Researcher: The target is a heme utilization protein, with this sequence: MEATMIRQAAVVLAAVGSVMAAGMAQAASFDGNWSVLLTTSKGNCDKAYRFPVLVSGGRISYAGQSGATAQGGVNPSGQVSARFARGGDTLAASGRVKGDFGMGTWQSPTRECAGSWTAEKR

The starting nanobody, numbered sequentially along its chain, is: QVQLQESGGGLVQAGGSLRLSCKASGITLSGYIVTWYRQAPGKERELVALIYPGGGTFTVDSVKGRFTISRDNVQNTVYLEMNNLKPEDTAVYYCNAFDPSTYDLYWGQGTQVTVSS

Modeller: Every structure and effect here is predicted, with no measured binding data involved.

Researcher: What does Y103Q do in the binder's CDR3? The tyrosine hydrogen-bonds to target S94 and lies against S94 and G95.

Modeller: It is predicted to be helpful, giving a new parent sequence. Glutamine keeps only the G95 contact, but binder Y37 gains a hydrogen bond to target E120, and binder L105 reaches M103. The smaller side chain may let the binder settle closer.

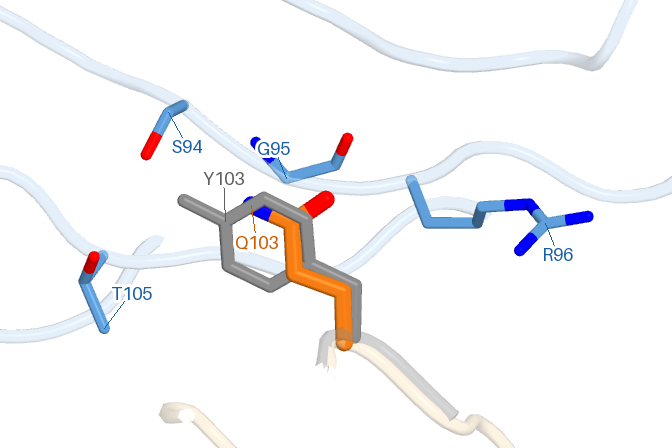
Y103Q near target S94 and G95, with the old side chain gray, the new one orange and target residues blue. Dashes in these pictures mark polar contacts in a single prediction; the discussion ignores those that don't recur across predictions.

Researcher: Next come I33Q, Y52I and T57I. Binder I33, in CDR1, touches target M103. In CDR2, Y52 hydrogen-bonds to target T39 and S116, while T57 has no steady contact.

Modeller: The modelled interface deteriorates, so the parent sequence stays. Q33 hydrogen-bonds to S116 and I57 grazes target K47, but I52 merely rests on S41. Losing the tyrosine's hydrogen bonds is a plausible cause, though not isolated.

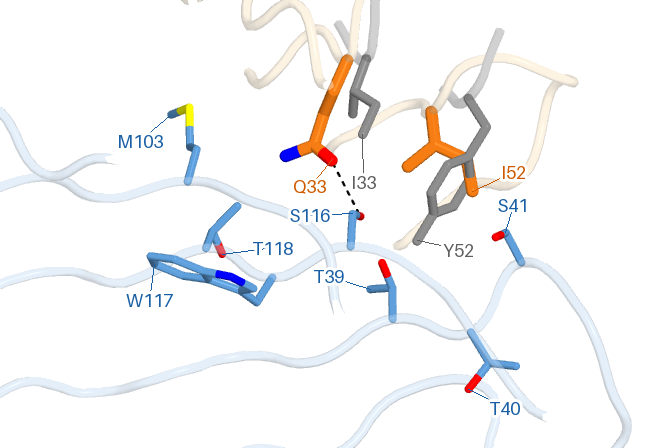
Y52I and I33Q beside target T39, S41, M103 and S116.

Researcher: And Y52L alone, replacing that same hydrogen-bonding tyrosine?

Modeller: It is expected to reduce affinity sharply and is dropped. Leucine only brushes target S41 and S116. It cannot hydrogen-bond to their hydroxyls, which suggests this patch needs a polar partner.

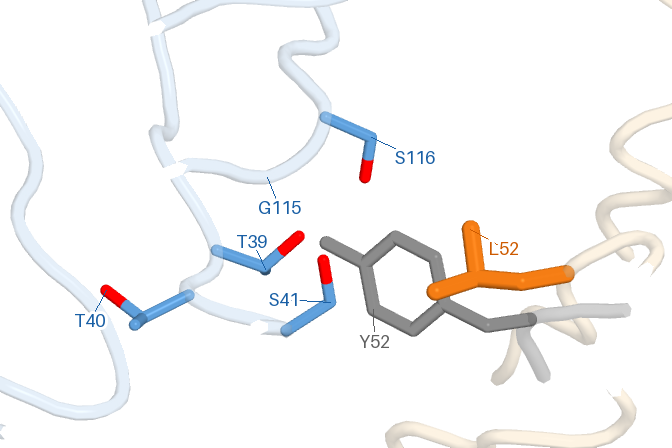
Y52L beside target T39, S41 and S116.

Researcher: What about F58W, F98R and L105G? CDR2's F58 lies on target T39 and A48. In CDR3, F98 covers target M103 and G104, and L105 touches K98 and M103.

Modeller: Together they are predicted to be very harmful and are discarded. No reliable binding arrangement emerges. Stripping nonpolar cover from M103 may contribute, but the mutations cannot be separated.

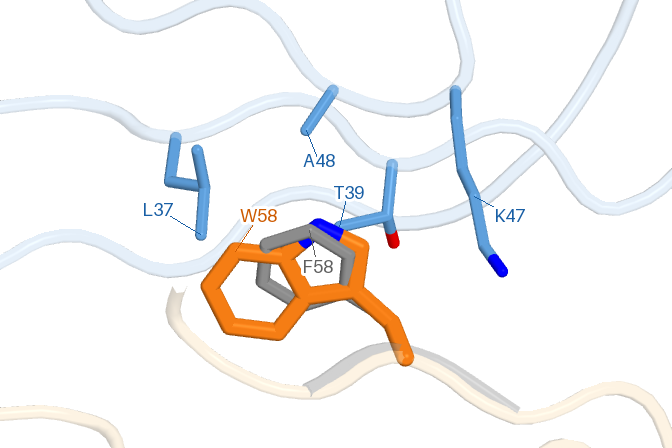
F58W near target L37, T39 and A48, with the variant overlaid on the parent's pose.

Researcher: The next round is L105F. Besides touching target K98 and M103, the leucine hydrogen-bonds to K98 through its backbone.

Modeller: The modelled interface improves, and this becomes the parent sequence. Phenylalanine keeps those contacts and reaches target R96, probably because a broad ring covers the long side chains there better. Binder D104 gains a salt bridge to K98 and Q103 bonds to S94, although Y37 loses its E120 hydrogen bond.

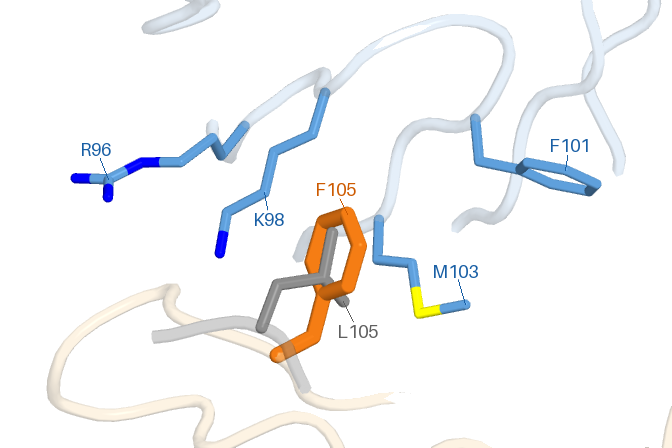
L105F among target R96, K98, F101 and M103.

Researcher: How do N96W, F98E and Q103Y fare in CDR3? N96 grazes target M103, F98 covers M103 and G104, and Q103 contacts S94 and G95.

Modeller: Expected affinity falls steeply, and none is kept. The binder has no dependable placement. A charge against methionine could be costly, but so could the added bulk.

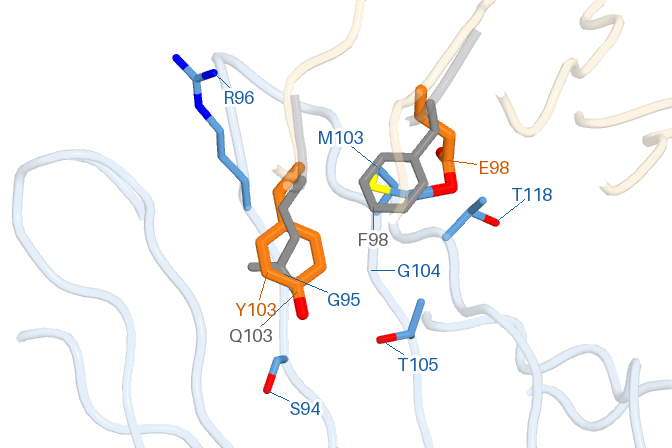
Q103Y and F98E near target S94, G95, M103 and G104.

Researcher: What if F98S alone replaces the ring over target M103 and G104?

Modeller: That is predicted to be very harmful, so F98 stays. Serine touches only M103, and binder D104 loses its salt bridge to K98. Glycine leaves a flat surface that a ring can presumably cover and serine cannot.

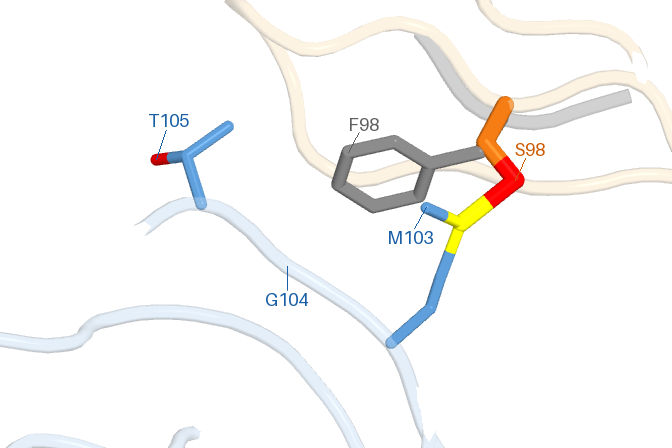
F98S beside target M103 and G104.

Researcher: Now Y52E. The tyrosine bonds to target T39 and S116 and lies along T40, S41 and G115.

Modeller: It is predicted to be harmless, without displacing the parent sequence. Glutamate hydrogen-bonds to S41 and to both the side chain and backbone of S116. Given leucine's result, hydrogen bonding seems to matter more here than the ring.

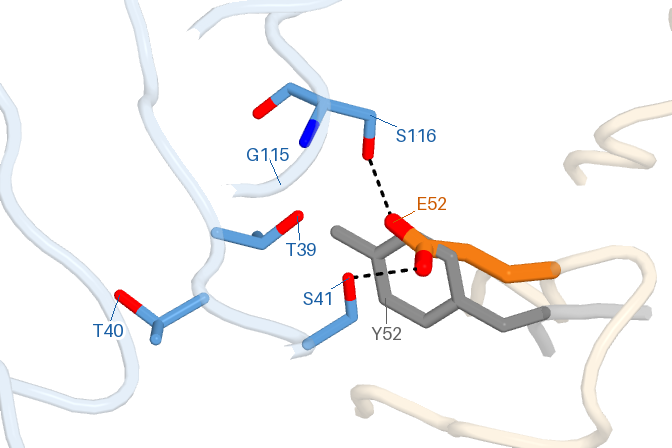
Y52E beside target T39, S41 and S116.

Researcher: Suppose Y52E replaces that tyrosine alongside V34M in CDR1 and G56S in CDR2. Neither V34 nor G56 touches the target steadily.

Modeller: The combination is expected to enhance affinity, and all three enter the parent sequence. E52 again bonds to target S41 and S116, S56 rests on S41, and binder T57's backbone bonds to K47. M34 makes no steady contact. Since Y52E alone is neutral, the gain probably involves one or both companions.

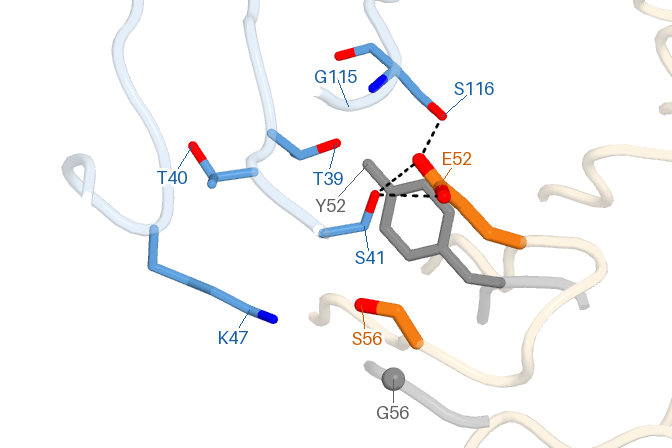
Y52E and G56S near target S41, K47 and S116.

Researcher: What about Y32L, at a CDR1 position with no steady target contact?

Modeller: The modelled interface is about as good as before, and the parent sequence stands. Leucine also stays clear of the target, which likely explains the indifference.

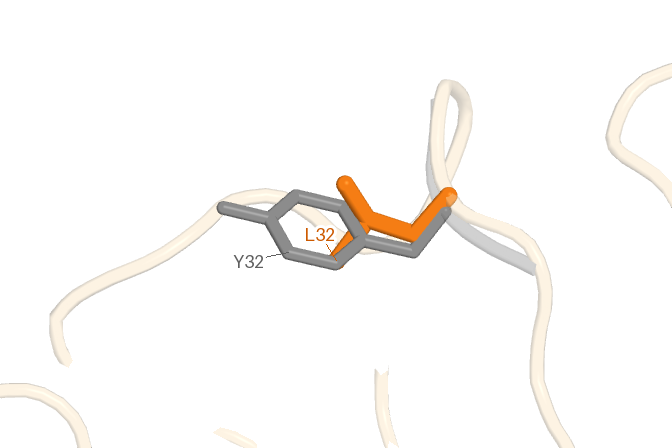
Y32L, with no target residue close enough to draw.

Researcher: Next are L50N, D104Q and F105Y. CDR2's L50 touches target S116, D104 forms salt bridges with R96 and K98, and F105 spreads from R96 to M103.

Modeller: The modelled interface deteriorates badly, and the set is rejected. N50 makes only glancing contact, and Q104 trades the salt bridges for a hydrogen bond to K98. Y105 bonds to the target's backbone but leaves R96 and V97, while binder Y37 loses M103 and E120. Removing the negative charge is one possible cause.

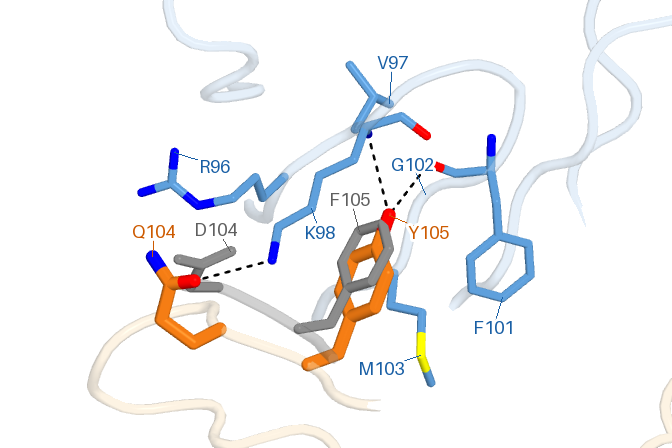
F105Y and D104Q near target R96, K98, F101 and M103.

Researcher: And F58Y, where the ring lies on target L37, T39 and A48?

Modeller: It is predicted to be harmless but is not adopted. Tyrosine touches the same residues, and its hydroxyl apparently adds little.

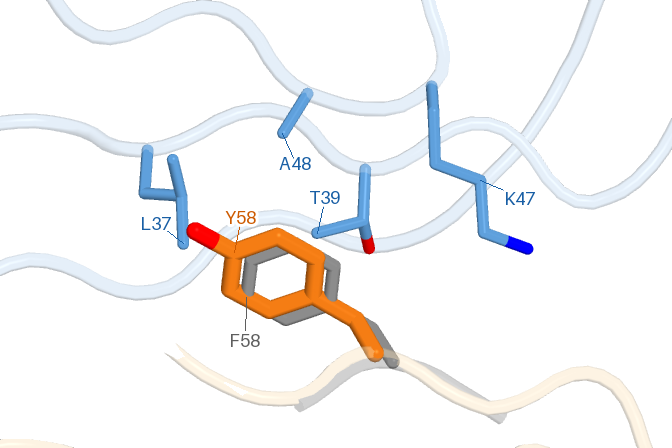
F58Y beside target L37, T39 and A48.

Researcher: What does F98L do? The phenylalanine now covers target G95, M103 and G104.

Modeller: Predicted affinity drops greatly, so the parent sequence is retained. Leucine keeps M103 and G104 but misses G95, and binder Y37 and E52 lose hydrogen bonding to E120 and the S116 backbone, respectively. Being nonpolar seems insufficient here without the flat ring.

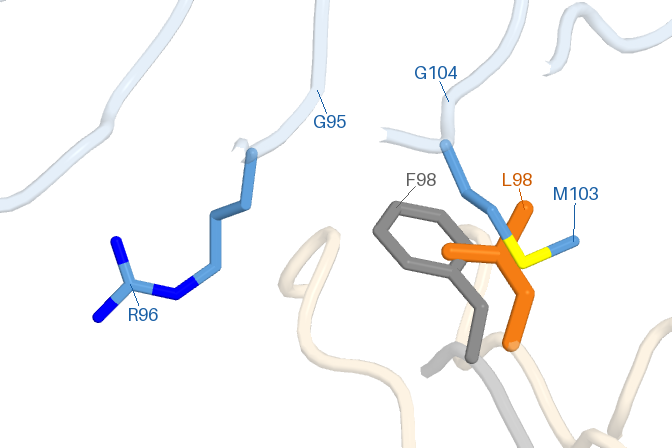
F98L beside target G95, M103 and G104.

Researcher: Consider F58Y with N96T and Q103E. F58 lies on target L37, T39 and A48, N96 touches M103, and Q103 hydrogen-bonds to S94.

Modeller: Expected affinity is essentially unchanged, and the parent sequence stays. Y58 keeps its contacts, T96 grazes M103, and E103 bonds to G95's backbone instead. Binder D104 loses its bridge to R96 while I33 gains M103, so small gains and losses may cancel.

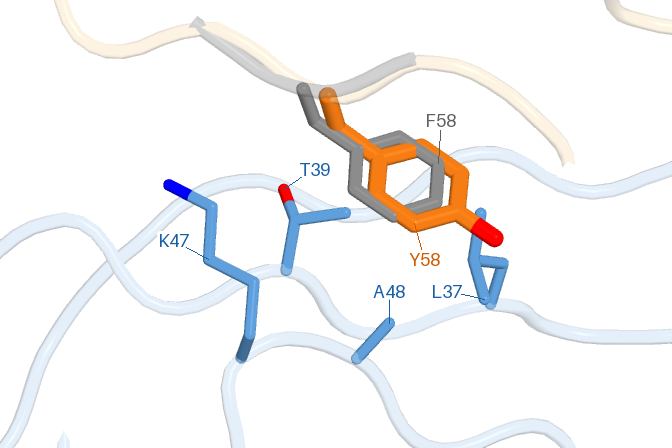
F58Y near target L37, T39, K47 and A48.

Researcher: How about I33S, F98V and F105W? I33 touches target S116, while both phenylalanines contact M103 and its surroundings.

Modeller: They are predicted to be severely harmful and are set aside. No trustworthy complex forms in the model. Losing F98's ring fits the earlier results, but this says little about the other mutations individually.

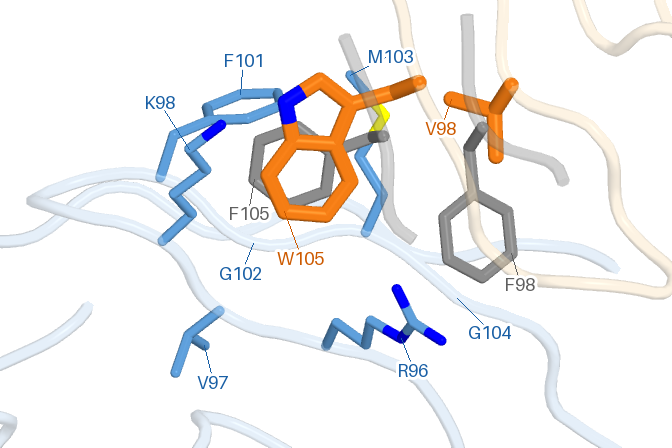
F105W and F98V near target R96, K98, M103 and G104.

Researcher: And L50Q, F98S and F105G, replacing the leucine on target S116 and both rings around M103?

Modeller: The modelled interface deteriorates drastically, and they are not kept. The binder's position is left uncertain. F98S is damaging even alone, and glycine at 105 probably removes further packing.

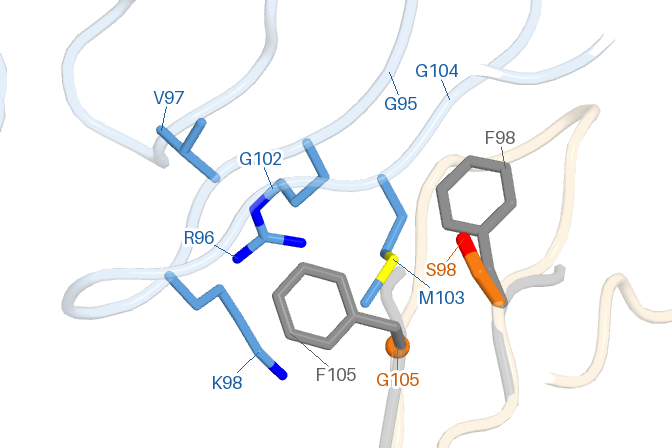
F105G and F98S near target R96, K98 and M103, with the variant overlaid on the parent's pose.

Researcher: Which design is best overall?

Modeller: The one carrying V34M, Y52E, G56S, Y103Q and L105F. It is predicted to bind far better than the start, with a confidently modelled interface: QVQLQESGGGLVQAGGSLRLSCKASGITLSGYIMTWYRQAPGKERELVALIEPGGSTFTVDSVKGRFTISRDNVQNTVYLEMNNLKPEDTAVYYCNAFDPSTQDFYWGQGTQVTVSS

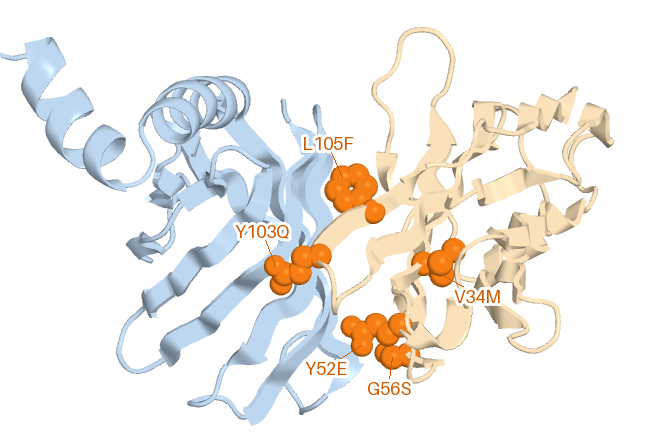
The whole final complex, with the target pale blue, the binder pale orange and side chains changed from the start as orange spheres.

Researcher: What does this target want from a binder?

Modeller: The predictions favor aromatic cover around target M103, with phenylalanine at binder 98 over G95 and G104, and at 105 across R96, K98 and F101. Framework Y37 and W107 also lie on F101 and M103. Binder 52 should hydrogen-bond to the patch around target S116, as glutamate or tyrosine does, and 58 accepts phenylalanine or tyrosine. Glutamine is preferred to tyrosine at 103. An acidic 104 suits target R96 and K98, though its contribution is not isolated. Above all, the predictions argue against smaller, nonaromatic side chains at 98 and purely nonpolar ones at 52.